Nanobody design against a cyanobacterial excisionase

The starting nanobody covers a short stretch of strand and the neighbouring loops on excisionase from Cyanophyceae, a surface that mixes hydrophobic side chains, charged side chains and exposed backbone. Nothing here was tested at the bench: the structures and all effects on binding are a model's predictions.

Target sequence: MKTSPQLVTISEASRLLGSGYSRRSILRRVDSGEWREGFEWIDDRRAGAANRQIKINLTAVNEWRVKPAAKR

Starting nanobody: EVQLQASGGGLVQAGGSLRLSCAASGRTDGTYVMAWFRQAPGKEREFVTAINLYTGRTSYTDSVKGRFTISRDNAKNTVYLEMNSLKPEDTAVYYCATTSGSLDRDGRITELYAYWGQGTQVTVSS

Predicted starting complex, target first:
């Protein structure tokens, strides 16, 4: 069964994921590498832009959430 | 339209090394992430590594950190995967994939990676 990715802004991800997923908490996971660039998130900036534009792949994050803590 | 050609697979003994290549052709002006995935027999395809083509930032799944290195040659529109200290558990078909530059700013797409290569077989014997 094929699942489509759901790419959202950090603010939208925080709202949809709920408790434990404040904007700061999401950024921590992005910056620490706990969530992997290219899978749980991407930098959707246009070429040449100085500032990153992070999008969260909710499909991938939800797969990450169901893993045992030792595997995350 | 982007076409990806993965190559460099083969049979290697455990502890050995291989280098995979993924060459992109066509309209590549919108691609900004290239990634490697792999699929072992009887298992789902899993993320291995990615490189951001604009920033050079890399990411790796835990099981390959320290052994695999992704790199790019922008002049050739080619990404490489150097695989060292190979284990039988690394046996899989390896696929390269890339995003397109047409991602919706609101994040609504049907596929994160729109373009995929055919894959190249890596077999690691003990």
């Amino acid at each position: 069964m094929k699942t489509s990715p759901q790419l959202v802004t950090i603010s939208e991800a925080s709202r949809l994921l709920g408790s434990g997923y404040s904007r700061r908490s999401i950024l921590r996971r992005v910056d620490s590498g706990e969530w992997r660039e290219g899978f749980e998130w991407i930098d959707d900036r246009r070429a040449g832009a100085a500032n990153r534009q992070i999008k969260i792949n909710l499909t991938a994050v939800n797969e990450w959430r169901v893993k045992p803590a030792a595997k995350r | 339209e982007v076409q990806l050609q993965a190559s460099g697979g083969g049979l290697v003994q455990a502890g050995g090394s291989l280098r995979l290549s993924c060459a992109a052709s066509g309209r590549t002006d919108g691609t900004y992430v290239m990634a490697w995935f792999r699929q072992a027999p009887g298992k789902e395809r899993e993320f291995v590594t990615a490189i951001n083509l604009y920033t050079g930032r890399t990411s790796y799944t835990d099981s390959v950190k320290g052994r695999f290195t992704i790199s790019r040659d922008n002049a050739k529109n080619t990404v490489y995967l150097e695989m060292n200290s190979l284990k039988p558990e690394d046996t899989a078909v390896y696929y390269c994939a890339t995003t397109s530059g047409s991602l919706d700013r609101d994040g609504r797409i049907t596929e994160l990676y729109a373009y995929w290569g055919q894959g190249t077989q890596v077999t690691v014997s003990s």

Numbering runs sequentially along each chain and follows no antibody scheme. At the start, binder CDR1 meets target I42 and D44 through Y32. In CDR2, N52, R57 and S59 gather around target E37, while Y54 rests on target A47. CDR3 lays I109 and L112 on the hydrophobic patch around target L7, and Y113 hydrogen-bonds to the backbone of target G38. Framework residues F37, F47 and T61 contact the target loop from R36 to F39.

Each trial makes substitutions in the parent, the best binder design so far, which stays the same unless a variant ranks higher.

Trial 1. G101F+E111A ranks lower than the starting design. Both positions are in CDR3, where G101 has no stable contact and E111 only grazes target P5. The variant cannot be placed on the target with confidence. So little contact is at stake that the contacts offer no explanation, though replacing a glycine may disturb the loop's shape.

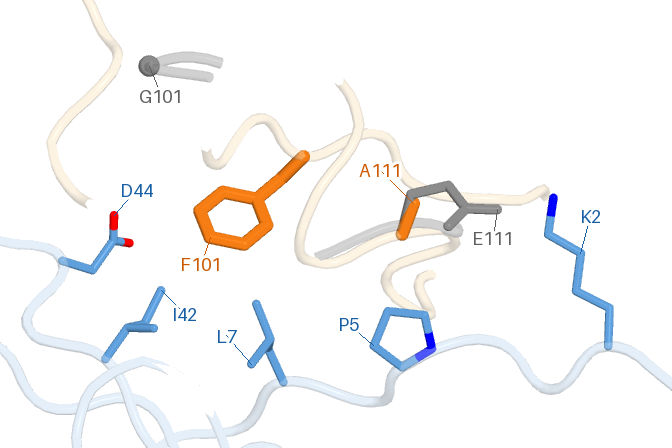
G101F+E111A overlaid on the parent's pose near target P5, L7 and I42, with old side chains gray, new ones orange and target residues blue. The close-ups each come from a single predicted structure, whose polar contacts are dashed; the discussion ignores those that don't recur across predictions.

Trial 2. With R105K+G107D+I109T in CDR3, the binder is much less likely to bind, by the model, and has no reliable pose. In the parent, R105 makes no lasting contact, G107 brushes target K55, and I109 lies against target L7. A smaller, polar threonine may suit that leucine poorly, but the aspartate could also strain the loop.

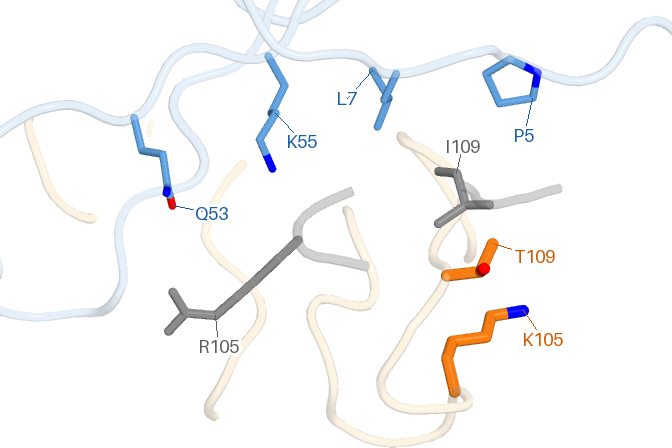
R105K and I109T overlaid on the parent's pose, with target P5, L7, Q53 and K55.

Trial 3. Y32G+T110G is a better predicted binder and becomes the parent. Glycine at CDR1 position 32 gives up the tyrosine's packing on target I42 and its hydrogen bond to target D44, while CDR3 position 110 stays at the edge of the site. Other contacts shift: binder T31 gains target A47, V33 gains target I42 and Y54 gains target R45, although I109 leaves target L7. Removing bulk may let CDR1 and CDR2 settle closer, but neither glycine can be credited alone.

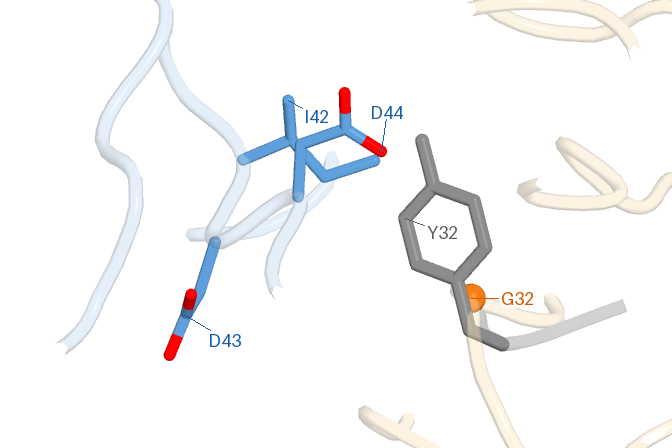
Y32G beside target I42, D43 and D44.

Trial 4. The modelled interaction gets stronger with D104L+R108L+L112I, and all three CDR3 substitutions are carried forward. D104 has a salt bridge to target K55 but lies near the like-charged target D44; leucine exchanges both for packing on target L7. L108 has no stable contact, but it removes a positive charge from beside target K2. I112 keeps target L7 and I42 and adds target F39. Fuller hydrophobic cover and less repulsion in CDR3 plausibly share the gain, even though binder R57 now sits near target R52.

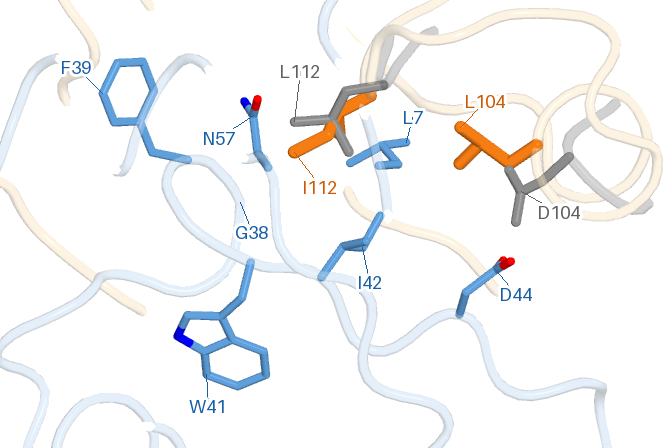
L112I and D104L among target L7, F39, I42 and D44.

Trial 5. V33I+Y54Q+I112Y ranks far lower. In CDR1, I33 keeps target I42 and adds target E37. In CDR2, however, Q54 only skims the loop where tyrosine packs on target R45 and A47 and hydrogen-bonds to the backbone of target G48. In CDR3, Y112 retains target I42 but loses L7 and F39. The flexible glutamine and the bulky ring each seem a poorer fit, and either could account for the drop.

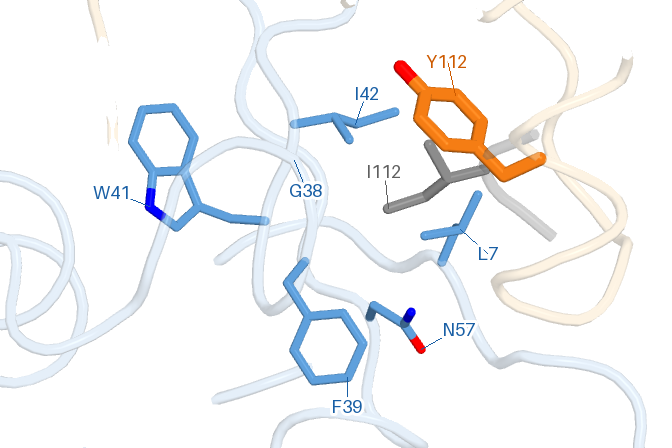
I112Y facing target L7, F39 and I42.

Trial 6. R57P, in CDR2, makes a much poorer predicted binder. The parent's arginine lies near target R45 and R52, so removing it should ease repulsion. Yet proline hardly reaches target E37, binder S59 stops packing on that glutamate, and binder R105 loses target R46. Losses beyond the substituted position suggest that proline distorts CDR2 or shifts how the nanobody sits.

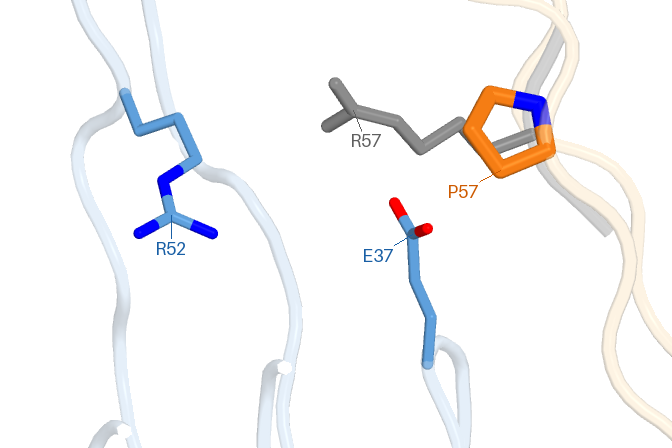
R57P with target E37 and R52.

Trial 7. G110A+Y113I weakens the modelled interaction sharply and leaves no dependable pose. In the parent's CDR3, G110 passes lightly over target S4 to L7, and Y113 both packs on target G38 and hydrogen-bonds to its backbone. Isoleucine offers neither a flat ring nor a hydroxyl, and alanine may crowd or stiffen the loop. The two effects cannot be separated.

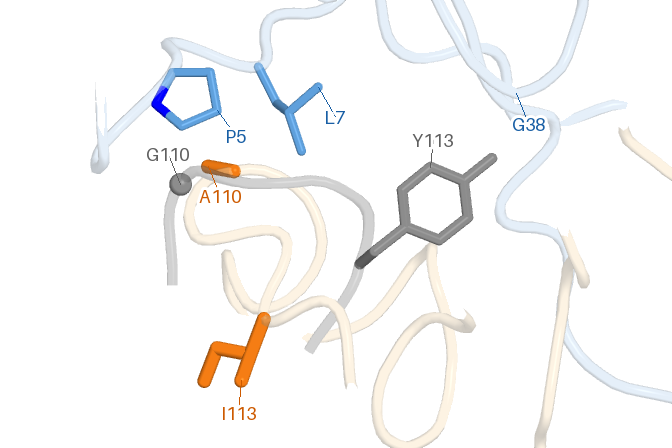
G110A+Y113I overlaid on the parent's pose, with target P5, L7 and G38.

Trial 8. R105L ranks lower. The CDR3 arginine packs against target D44 and R46, whereas leucine makes no lasting contact. Two like-charge pairings disappear, binder R105 with target R46 and binder R57 with target R52, but that does not compensate. A long, polar side chain probably suits this charged edge better than a hydrophobic one.

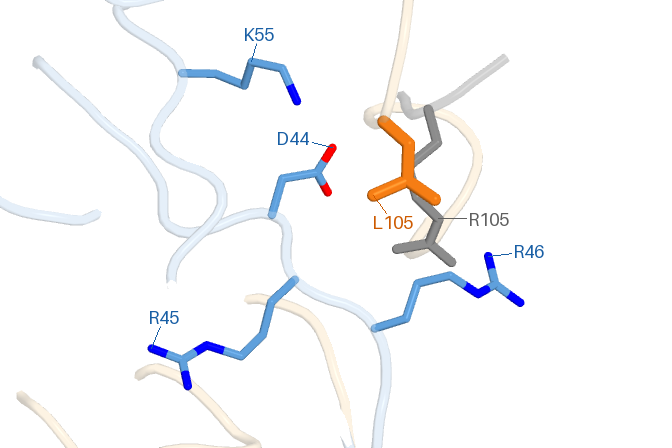
R105L near target D44, R45, R46 and K55.

Trial 9. V33H+N52R+E111I is far less likely to bind, by the model, and its placement is uncertain. In the parent, V33 packs on target I42, N52 in CDR2 hydrogen-bonds to target E37, and E111 is peripheral. Arginine complements glutamate in charge, but it may be too long for the space asparagine fills. The other two substitutions could also contribute.

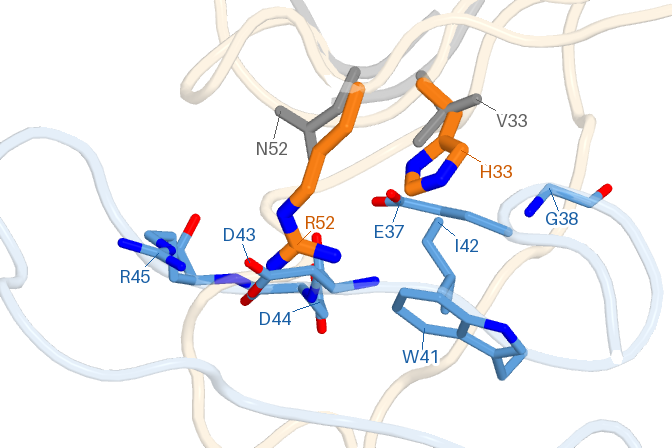
N52R and V33H overlaid on the parent's pose, with target E37, G38 and I42.

Trial 10. E111L+Y113L ranks far below the parent, with no trustworthy pose. E111 only brushes target P5 and L7, so the obvious loss is the hydrogen bond and ring packing of Y113 at target G38. Leucine, like isoleucine, may be a poor match for exposed backbone, though losing the glutamate could matter too.

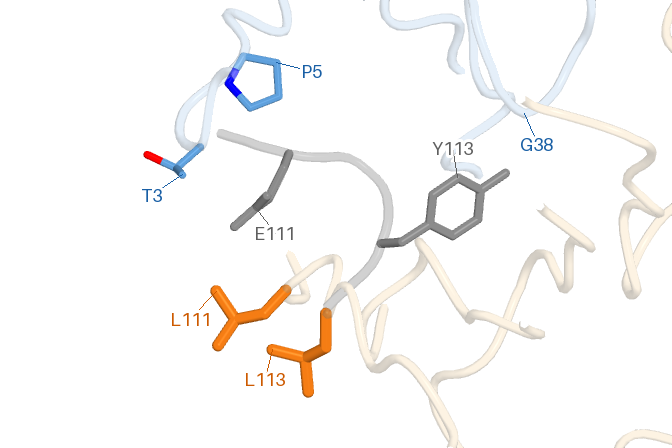
Y113L+E111L overlaid on the parent's pose, with target T3, P5 and G38.

Trial 11. For T55S+L104K+Y113H, the modelled interaction is much weaker and no convincing complex emerges. T55 in CDR2 has only glancing contact with target D43 and R45. Lysine puts a charge where L104 covers target L7, and histidine, although a hydrogen-bonding ring, may be too short to reach the backbone of target G38. Either is a plausible cause.

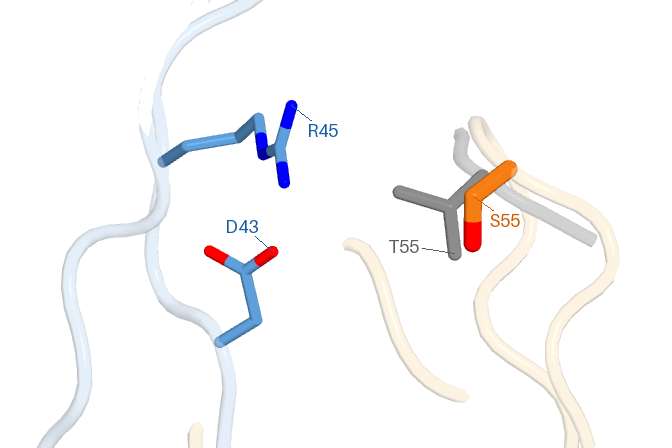
T55S overlaid on the parent's pose beside target D43 and R45.

Trial 12. S59A+R105Q+Y113F is a far poorer predicted binder, again without a reliable pose. It removes two hydroxyls that bond to target backbone, that of S59 at target E37 and that of Y113 at target G38. It also shortens and neutralizes the side chain lying on target D44 and R46. The damage may be cumulative.

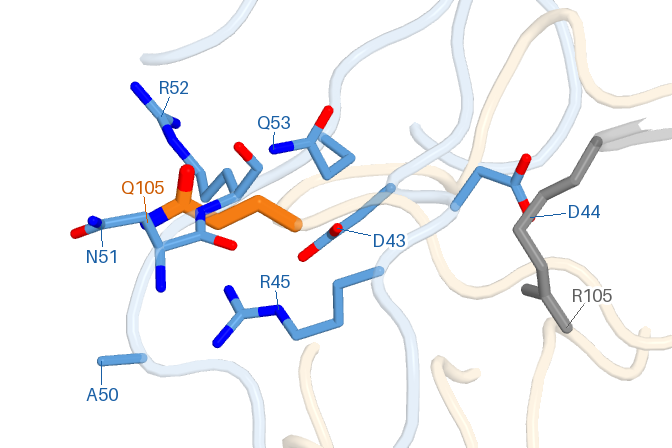
R105Q overlaid on the parent's pose near target D44, R45 and R52.

Trial 13. V33Y ranks higher and becomes the parent. Valine at this CDR1 position packs only on target I42. Tyrosine keeps that contact, extends over target E37 and G38, and hydrogen-bonds to both target E37 and the backbone of target D43. Binder F47 loses target G38, while binder R57 and R105 shed their like-charge pairings with target R52 and R46. The gain belongs to this one substitution, probably because a polar-tipped ring serves both the hydrophobic and polar parts of the site.

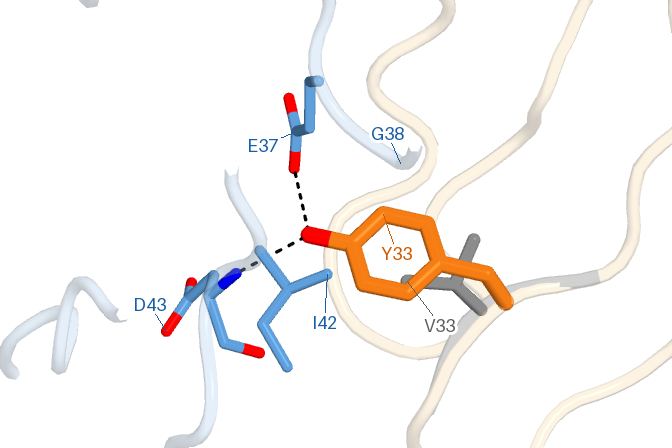
V33Y among target E37, G38, I42 and D43.

Trial 14. Y54I+I112G makes the modelled interaction far weaker. I54 still packs along target R45 to A47 but cannot hydrogen-bond to the backbone of target G48. I112, which in this parent covers target L7, I42 and N57, gives way to a glycine that scarcely meets L7. Binder L104 picks up target I42 and binder F47 regains target G38, apparently too little to replace the lost side chain and hydrogen bond.

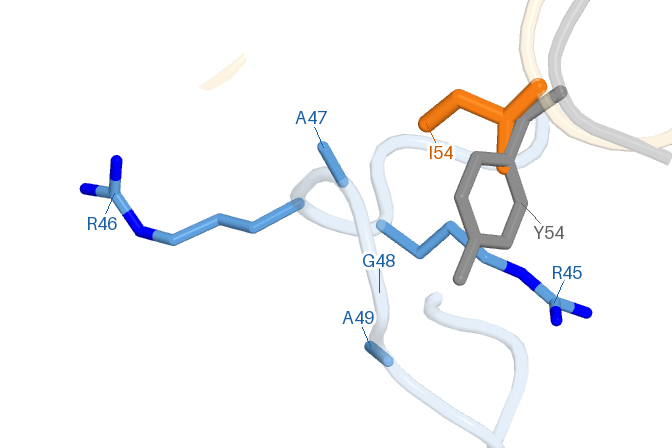
Y54I along the target loop from R45 to A49.

Trial 15. Y33F+Y54H ranks much lower. F33 preserves the packing on target E37, G38 and I42 but loses both hydrogen bonds. H54 keeps target R45 and loses A47 and the bond to G48. Both positions still carry rings, which suggests that aromatic character is not enough and that tyrosine's hydroxyl or reach matters at one or both.

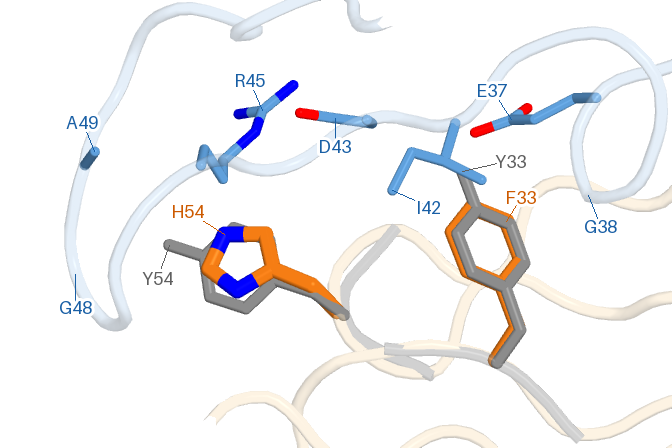
Y33F+Y54H with target E37, I42, D43, R45 and G48.

Trial 16. Y54D+L108R+Y113F is less likely to bind, by the model. D54 makes no stable contact despite the nearby target R45, and binder T31 loses target A47. F113 stays on target G38 without the hydrogen bond. R108 turns a marginal contact into a salt bridge with target E12, which may offset some of the loss. The pose survives here, so Y113F does not by itself rule out a defined complex.

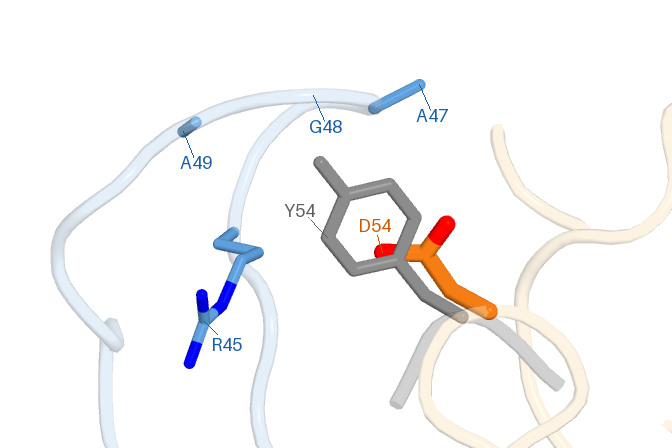
Y54D beside target R45, A47, G48 and A49.

Trial 17. Y33M+S59E yields a far poorer predicted binder. Methionine keeps target E37 and G38 but loses I42 and both of tyrosine's hydrogen bonds. E59 retains the backbone bond to target E37 and adds packing on target R36, yet brings its negative charge close to E37. Binder R57 gains target W41. The lost tyrosine contacts and the new repulsion probably outweigh these additions.

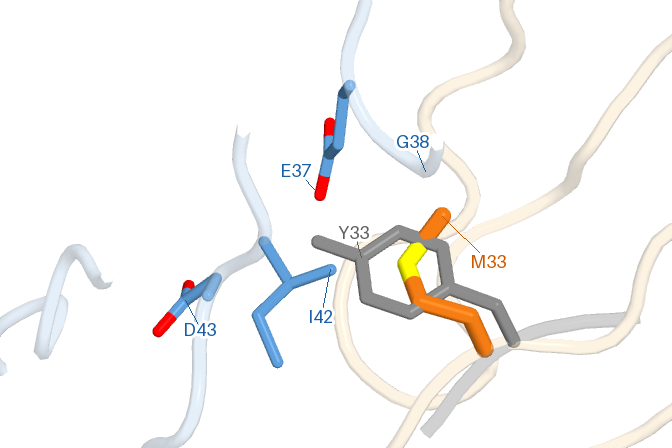
Y33M with target E37, G38, I42 and D43.

Trial 18. I112N ranks far lower. Asparagine forms hydrogen bonds to the backbone of target G38 and F39 but gives up isoleucine's packing on target L7, I42 and N57. As a lone substitution, it is the clearest sign that this CDR3 position needs hydrophobic packing, for which new hydrogen bonds appear to be a poor exchange.

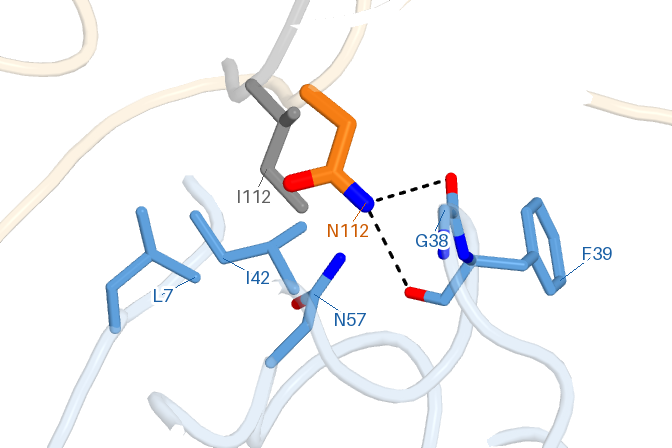
I112N among target L7, G38, F39, I42 and N57.

Trial 19. With Y33I+S59G+I112P, the modelled interaction weakens greatly and the pose becomes uncertain. The substitutions remove the hydrogen-bonding groups that Y33 and S59 present around target E37 and D43, and replace the isoleucine on target L7 and I42 with a backbone-constraining proline. All three CDRs are altered, so no single cause stands out.

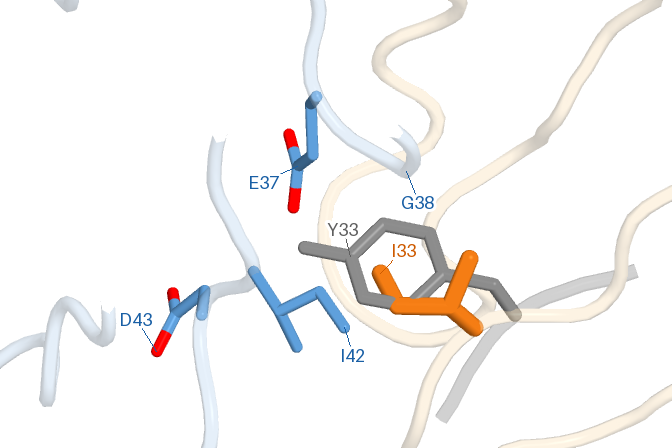
Y33I overlaid on the parent's pose, with target E37, G38, I42 and D43.

The best design is the one from trial 13, carrying Y32G+V33Y+D104L+R108L+T110G+L112I. It ranks far higher than the start, and its interface is predicted with confidence.

Final nanobody: EVQLQASGGGLVQAGGSLRLSCAASGRTDGTGYMAWFRQAPGKEREFVTAINLYTGRTSYTDSVKGRFTISRDNAKNTVYLEMNSLKPEDTAVYYCATTSGSLLRDGLIGEIYAYWGQGTQVTVSS

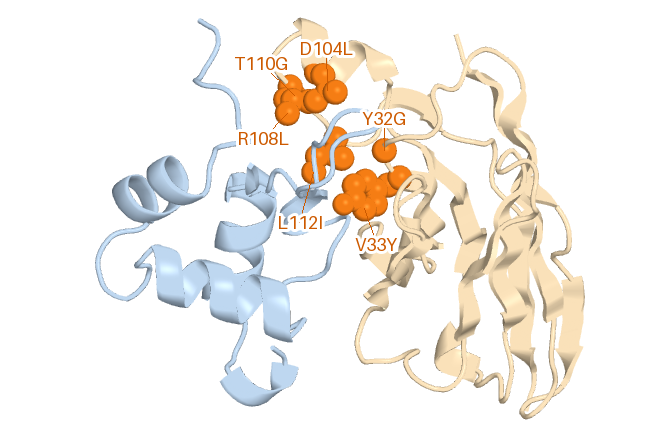
The whole final complex, with the target pale blue, the binder pale orange and side chains that differ from the start as orange spheres.

The predictions favor a binder that surrounds target E37 with polar partners and covers target L7 and I42 with hydrophobic ones. The best-supported choices, each backed by a single substitution, are tyrosine at binder position 33, bridging target E37, I42 and the D43 backbone, and a branched hydrophobic residue such as isoleucine at 112. Arginine is preferred to proline at 57 and to leucine at 105. In the final design, binder R57 forms a salt bridge with target E37, while N52 hydrogen-bonds to that residue and S59 to its backbone.

The predictions also favor tyrosines at binder 54 and 113, where rings lie on target loops and hydroxyls can reach the backbone of target G48 and G38, although neither position was changed alone. Binder T31 rests on target A47. Framework F37 and F47 cover target F39 and T61 bonds to target R36, but these contacts are untested. The glycines at 32 and 110 and the leucines at 104 and 108 are supported only as parts of their groups.

By the model, the things to avoid are proline at 57, a polar residue at 112 and, less certainly, glycine or a large ring at 112, an acid beside target E37, or loss of the three interface tyrosines' hydroxyls. A new hydrogen bond or salt bridge is no assurance of better predicted binding when it comes at the expense of existing packing.